The target is an RNA polymerase sigma-70 factor (ECF subfamily) from Actinomycetes.

Target sequence: MDREGEFRRIYDAHRDAVHAYFTARTGDRWQAADLMQETFLRAWRRFPQLTGLSADGQRAWLFTVARNLSIDEHRQTRTRAAAVRPEPPDVAEPASTSVIAAERVAVVAEAIKRLPEQQRVTLTLAAAGGLTSAEIATALGVPAGTVRYRLSLARRTLAAALTIYDDLEQP

Starting minibinder: MFDLDEDLGILAIAYYLLTSIVRDLRRRRARSGNGSRRERDEALERELREIAEAVAEELRRLRER

Modelled complex:
């Protein structure tokens, strides 16, 4: 199944539930439709994060995004100004630094590939941003302490792969 | 091509974890006050930020495809 076919299956499976969620929160079907469209646009942009998840994990991810959009929409209603932040150009270079960093990226990527699914699902939700451990726990149906443990374990696993574990594990 | 989609997810997690570790090092450095631990934490932070920047660059490259 290609990416478009798999995404359509996720969309068809969850669109009504996501729309109902936003309708209940906003009371406005047009705003709910806009928020639903944004939820699935974010899912499309981050679709690789979804492909390794079970159906339950995909649903949890979608409702996590939907919840974040509800929070962001509420804040935008109160604060209209969005400042454009031009970034100053940094001195780009050097190529030798990029080569060393590229080797380290491969080490990090391999460490993450070996993580158990439950840790990857938890990290996917954490990486989406805007959620506390308690909110992630609600989405996954686990205690908040379990989420914090999984995130801590993942950090230690990465630190070990980069040979920096002594500095991070000090009580 | 489908391997690229998995790579995007992995790199997003990598960026999250690396930035989390950098924040911990900054907090520890602010509390420490000891010169030798502070200097070690600064060197480690620079290394981790370089790796995080490389991850972000690769993530941007893959998203532009």
């Amino acid at each position: 199944m290609d990416r478009e076919g798999e995404f359509r299956r996720i969309y068809d499976a969850h669109r009504d539930a996501v729309h109902a969620y936003f309708t209940a929160r906003t009371g406005d079907r047009w705003q709910a439709a806009d928020l639903m469209q944004e939820t699935f646009l974010r899912a499309w942009r981050r679709f690789p994060q979804l492909t390794g998840l079970s159906a339950d994990g995909q649903r949890a991810w979608l409702f996590t995004v939907a919840r974040n959009l509800s929070i962001d929409e509420h804040r935008q209603t109160r604060t209209r100004a969005a400042a454009v932040r031009p970034e100053p150009p940094d001195v780009a270079e050097p190529a030798s630094t990029s080569v060393i960093a590229a080797e380290r990226v491969a080490v990090v990527a391999e460490a993450i590939k070996r993580l158990p699914e439950q840790q990857r699902v938890t990290l996917t939700l954490a990486a989406a941003g805007g959620l506390t451990s308690a909110e992630i726990a609600t989405a996954l149906g686990v205690p908040a302490g379990t989420v914090r443990y999984r995130l801590s374990l993942a950090r230690r696993t990465l630190a070990a792969a980069l040979t920096i574990y002594d500095d991070l594990e000090q009580p | 091509m489908f391997d690229l989609d998995e790579d995007l997810g992995i790199l997003a997690i990598a960026y999250y974890l690396l930035t989390s570790i950098v924040r911990d090092l900054r907090r520890r450095r602010a509390r420490s006050g000891n010169g030798s631990r502070r200097e070690r934490d600064e060197a480690l932070e620079r290394e981790l930020r370089e790796i995080a920047e490389a991850v972000a660059e690769e993530l941007r490259r893959l998203r532009e495809r």

All structures, and all judgments of whether a change helps, harms or preserves binding, are computed rather than measured.

Candidate 1 makes the binder substitutions I21E and I51V. In the parent sequence, I21 on helix 1 rests against target L168, and I51 on helix 2 against target R104 and L162. The candidate comes out behind in the prediction. The binder shifts, E21 forms a salt bridge with target R155, and V51 keeps only R104. The new charge pair may not repay the lost hydrophobic contact.

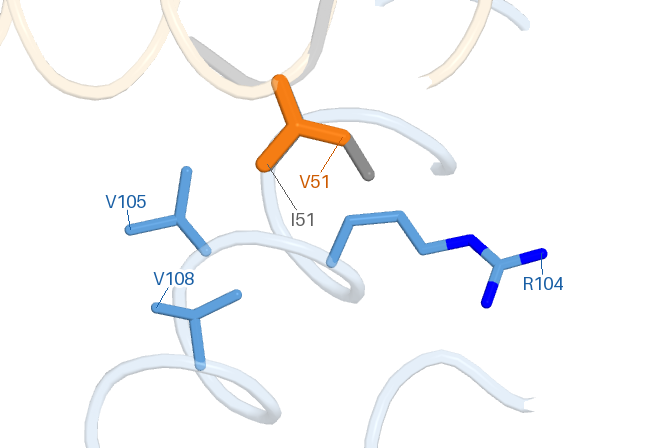
I51V beside target R104, V105 and V108, with the old side chain gray, the new one orange and target residues blue. Dashes in these pictures mark polar contacts in a single prediction; the description keeps to bonds found in a majority of the models.

Candidate 2 pairs G9V with S20Q on helix 1. G9 has no steady partner, while S20 hydrogen-bonds to target R155. Predicted binding is about level, so the parent sequence stays. In a shifted pose, V9 reaches target T124, and Q20 lies against R155 without the hydrogen bond. The gains and losses may cancel.

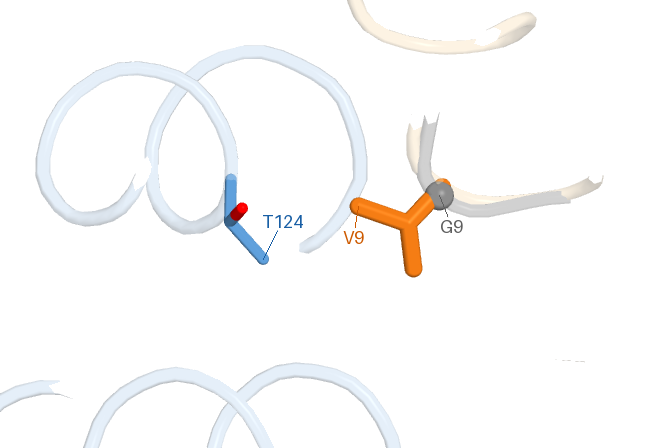
G9V next to target T124.

Candidate 3 carries A14K and R40Y. A14 on helix 1 grazes target V108 and I112, and R40 on helix 2 forms a salt bridge with target D167. The result is a large predicted loss, and the binder cannot be placed reliably. Crowding a charged lysine against hydrophobic residues could be responsible, as could removing the salt bridge.

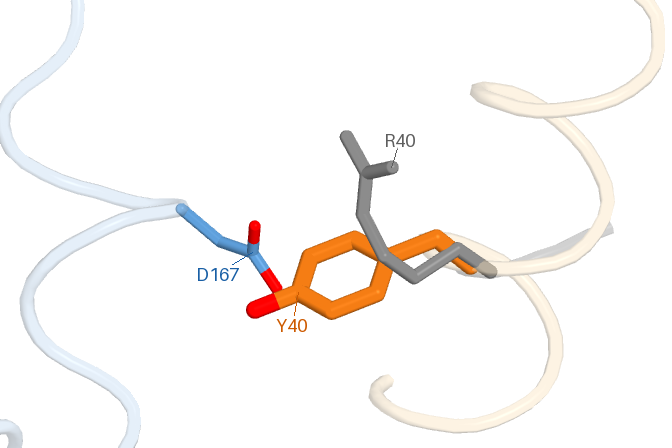
R40Y near target D167, overlaid on the parent pose.

Candidate 4 combines L17E with R40N. L17 on helix 1 nestles among target L123, A154, R155 and L158, and R40 pairs with target D167. By the model, this candidate is far less likely to bind. No dependable complex emerges. Burying a carboxylate in a largely nonpolar pocket is probably costly, though the missing arginine may also matter.

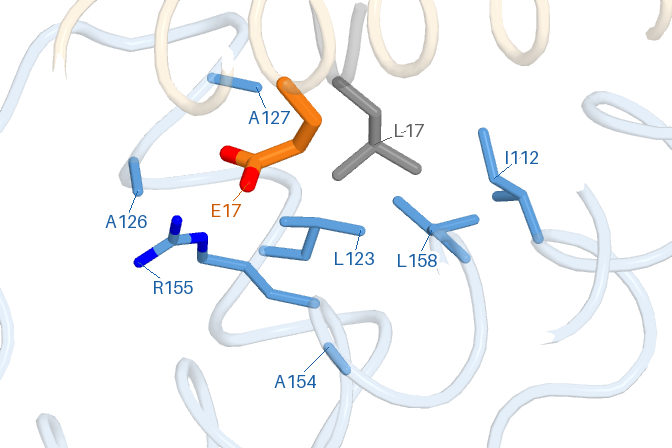
L17E among target L123, A154, R155 and L158.

Candidate 5 introduces I10Y and V55A. I10 on helix 1 contacts target A109, I112 and K113, and V55 on helix 2 meets target V105. It is predicted to bind far worse. The pose moves and Y10 loses A109, while A55 still touches V105. Despite new contacts elsewhere, the ring may fit poorly, and alanine offers less surface to bury.

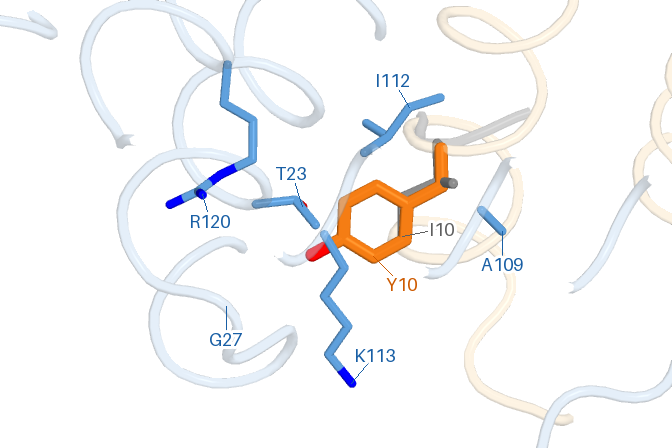
I10Y with target A109, I112 and K113.

Candidate 6 tries G9L and I21R, replacing a glycine with no regular contact and the isoleucine that touches target L168. A predicted loss follows. With the binder repositioned, L9 meets target T124, but R21 finds no lasting partner. Since valine at binder position 9 makes the same contact in a level candidate, losing I21 is the likelier cause.

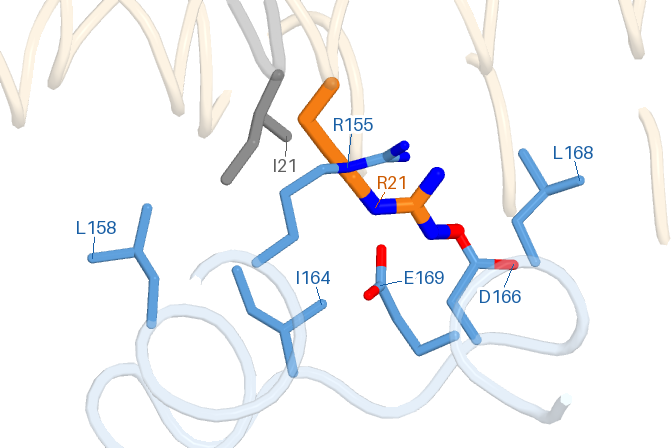
I21R near target R155, L158 and L168.

Candidate 7 has L17G and I51D. L17 occupies the pocket lined by target L123 and L158, and I51 lies against target R104 and L162. The prediction puts it far behind, with no trustworthy pose. Glycine would empty the pocket and may loosen helix 1, while aspartate would put a charge beside L162.

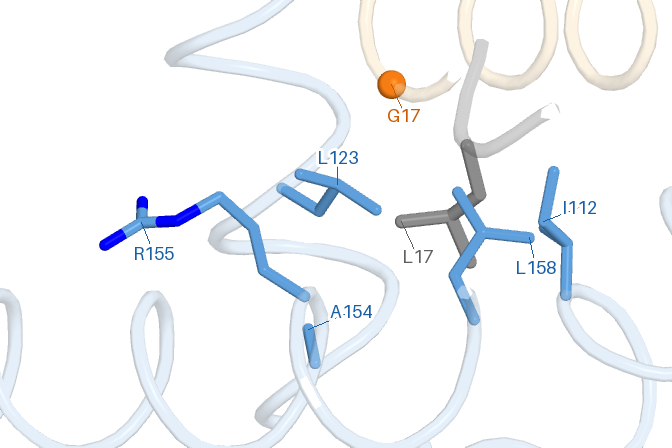
L17G facing target L123, A154, R155 and L158.

Candidate 8 makes L17M in that same pocket, along with A54F, where the helix 2 alanine touches target A101. The predicted loss is large. F54 spreads over target A101, A102 and V105, but the pose shifts and M17 lacks the contact with target R155. Binder L18 and I51 also lose target L158 and L162, respectively. Either the bulky ring or the flexible methionine may unsettle the surrounding fit.

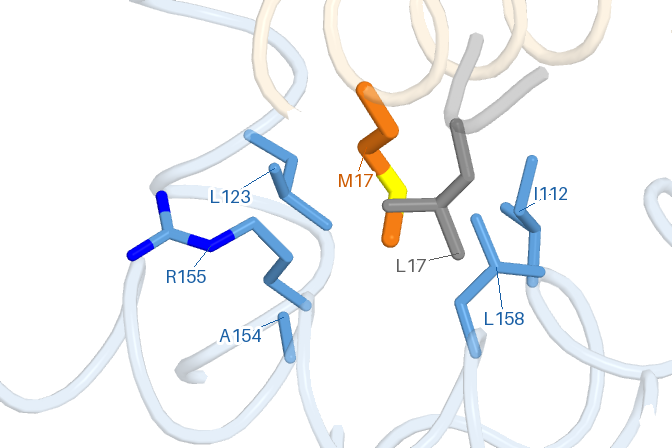
L17M amid target L123, A154, R155 and L158.

Candidate 9 brings I21V and L25F to helix 1. I21 leans on target L168, which L25 only brushes. This pair is much less likely to bind, by the model. In the altered pose, V21 meets target R155, and F25 has no consistent contact. Valine may be too short to replace isoleucine, although the contacts hardly explain so large a drop.

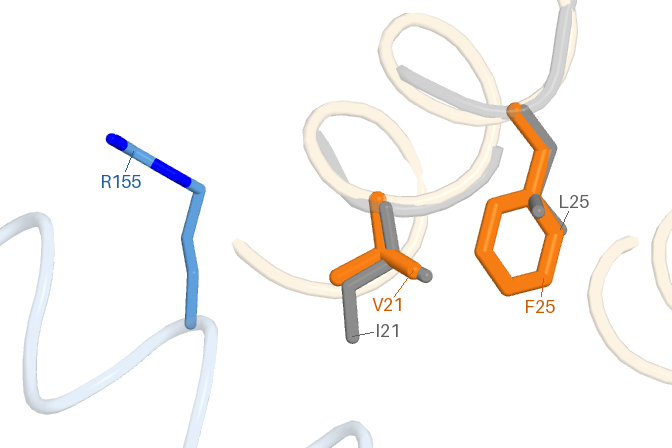
I21V and L25F with target R155.

Candidate 10 contains I10W and A12T. I10 sits against target A109, I112 and K113, while A12 on helix 1 just reaches target A127. It comes out far behind in the prediction. The binder moves, and W10 trades A109 for target T23 and R120, with T12 still marginal. As with tyrosine, a large ring seems to suit this site poorly.

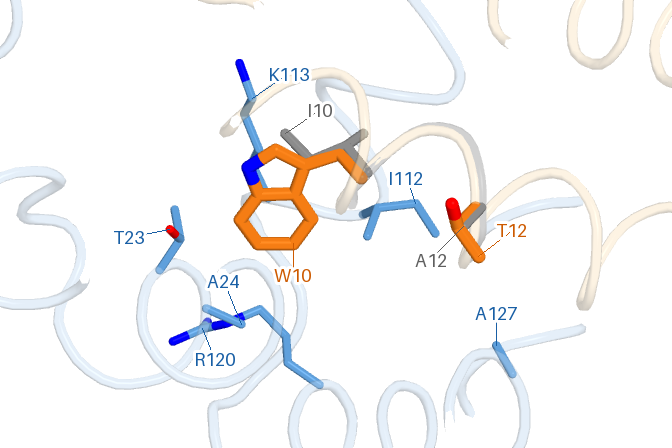
I10W and A12T near target T23, I112, K113, R120 and A127.

Candidate 11 joins D5G to L44K. D5 is in a loop with no stable target contact, and L44 on helix 2 touches target I164. The candidate is predicted to bind better and becomes the parent sequence. K44 keeps the I164 contact, hydrogen-bonds to its backbone and forms a salt bridge with target D166. As the pose shifts, binder I21 moves from target L168 to L158 and A159, and binder L25 gains I164. Lysine plausibly suits this spot by offering both a nonpolar stem and a positive tip, though D5G may contribute.

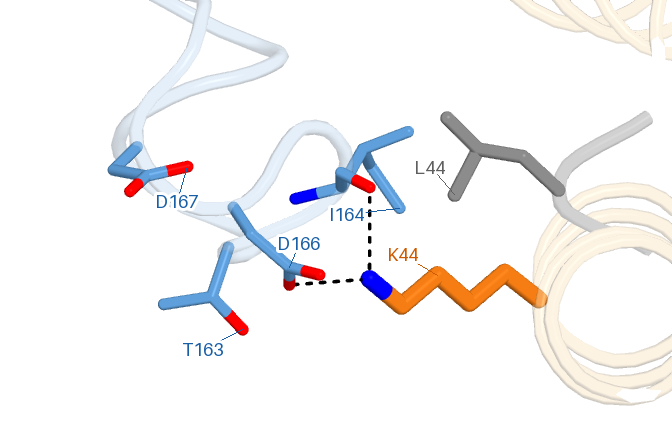
L44K beside target T163, I164, D166 and D167.

Candidate 12 applies G9N and R65Q. G9 now skims target D56, G57 and A60, and the binder's terminal R65 has no steady partner. The prediction is essentially unchanged, and neither substitution is kept. N9 only grazes target T124, which binder I13 now contacts after a shift. Neither substituted position appears to carry much of the interface.

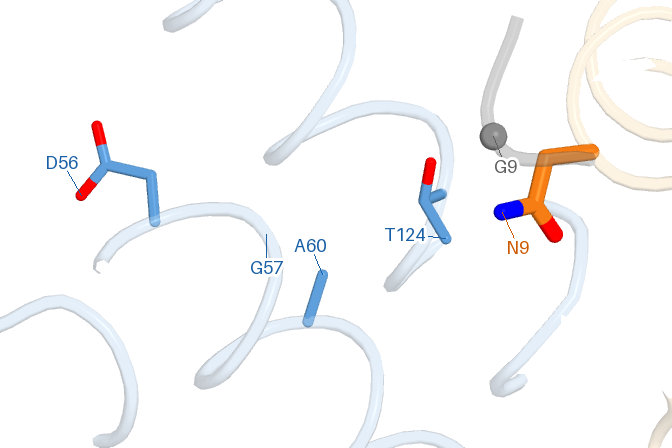
G9N with target D56, G57, A60 and T124.

Candidate 13 couples I10W with L18D. I10 still contacts target A109, I112 and K113, and L18 on helix 1 rests on target L158. Predicted binding is far worse, and the model settles on no reliable arrangement. Tryptophan may again be too bulky, and aspartate is a poor partner for leucine.

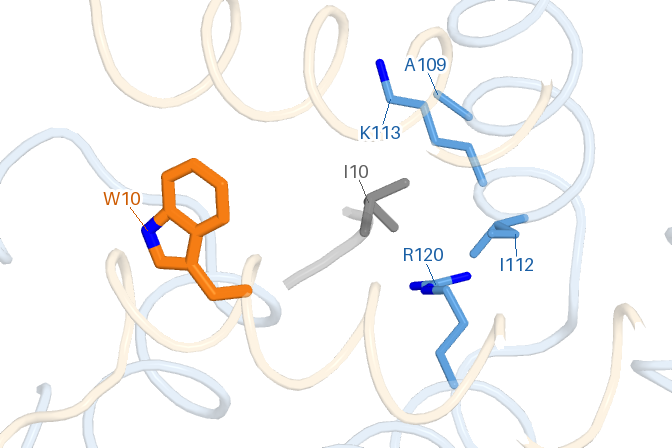
I10W near target A109, I112, K113 and R120, overlaid on the parent pose.

Candidate 14 tests G9S and K44E. G9 makes only glancing contacts, whereas K44 engages target I164 and D166. The outcome is a large predicted loss, leaving no credible complex to inspect. Because binder position 9 tolerates other residues, repulsion between E44 and target D166 and D167 is the likelier explanation.

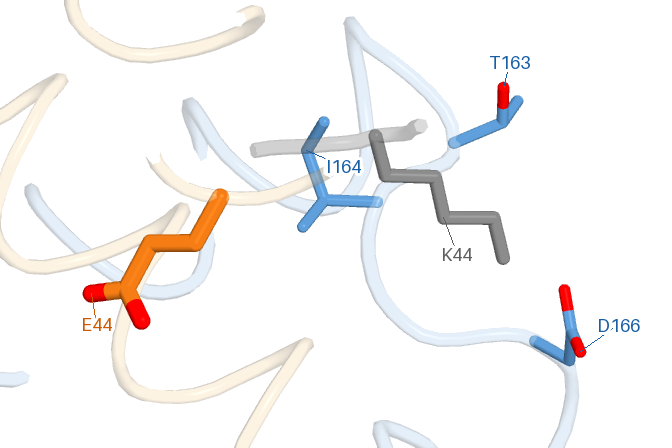
K44E near target T163, I164 and D166, overlaid on the parent pose.

Candidate 15 introduces A12I and D41I. A12 lightly touches target A127, and D41 on helix 2 has no persistent contact. It comes out ahead in the prediction, and both substitutions enter the parent sequence. I12 covers target A127 and A128, and I41 meets target L168. Binder R37 and R40 gain hydrogen bonds to the target backbone, while K44 loses its bond to target I164 and its bridge to D166. Added hydrophobic contact probably helps, as may removing an acid near the target's acidic stretch, but the two substitutions cannot be separated.

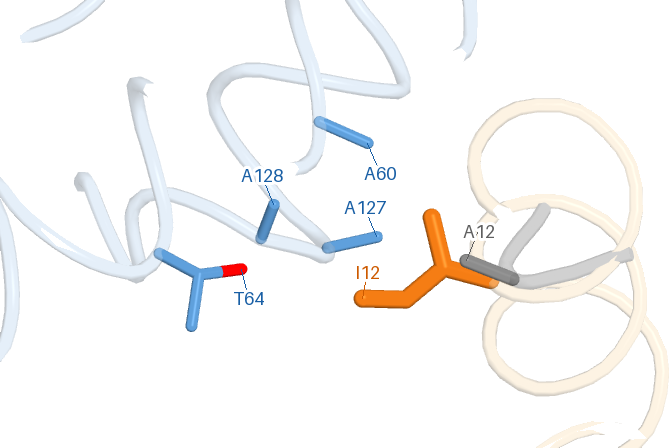
A12I beside target A60, T64, A127 and A128.

Candidate 16 makes L48E and E53Q on helix 2. L48 lies against target I164, and E53 has no regular partner. By the model, binding is far less likely, and the binder's placement is uncertain. Replacing a hydrophobic contact with a charge at position 48 is the more plausible cause.

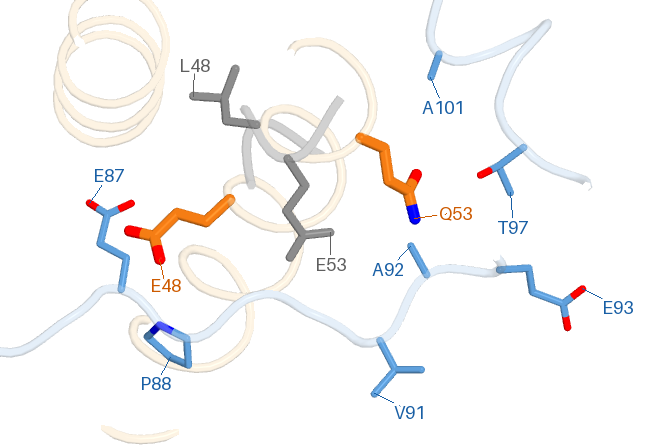
L48E and E53Q overlaid on the parent pose, with target E87, E93, T97 and A101.

The best design is candidate 15, which carries D5G, A12I, D41I and L44K and is predicted to bind far better than the start.

Final sequence: MFDLGEDLGILIIAYYLLTSIVRDLRRRRARSGNGSRRERIEAKERELREIAEAVAEELRRLRER

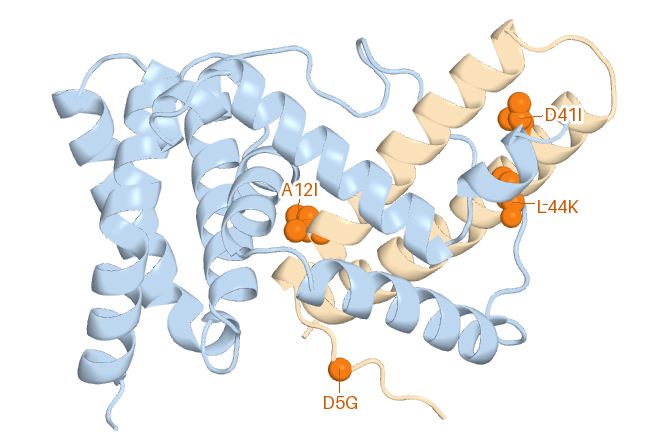
The final complex, with the target pale blue, the binder pale orange and side chains that differ from the start as orange spheres.

The predictions favor an aliphatic face on binder helix 1: I10 against target A109 and I112, L17 between target L123 and L158, L18 and I21 against L158, and I12 over target A127 and A128. On helix 2, they favor hydrophobic I41 and L48 against target L168 and I164, respectively, with I51 and V55 along target R104 and V105. Positive side chains suit the target's acidic end, where binder R40 bonds to the backbone and K44 finally pairs with target D167. Binder position 9 appears tolerant.

Since all substitutions come in pairs, individual preferences remain inferences. The predictions argue against aromatic rings at binder position 10, any of the tested replacements of L17 or I21, charges at hydrophobic sites such as 14, 18, 48 and 51, and an acid at 44.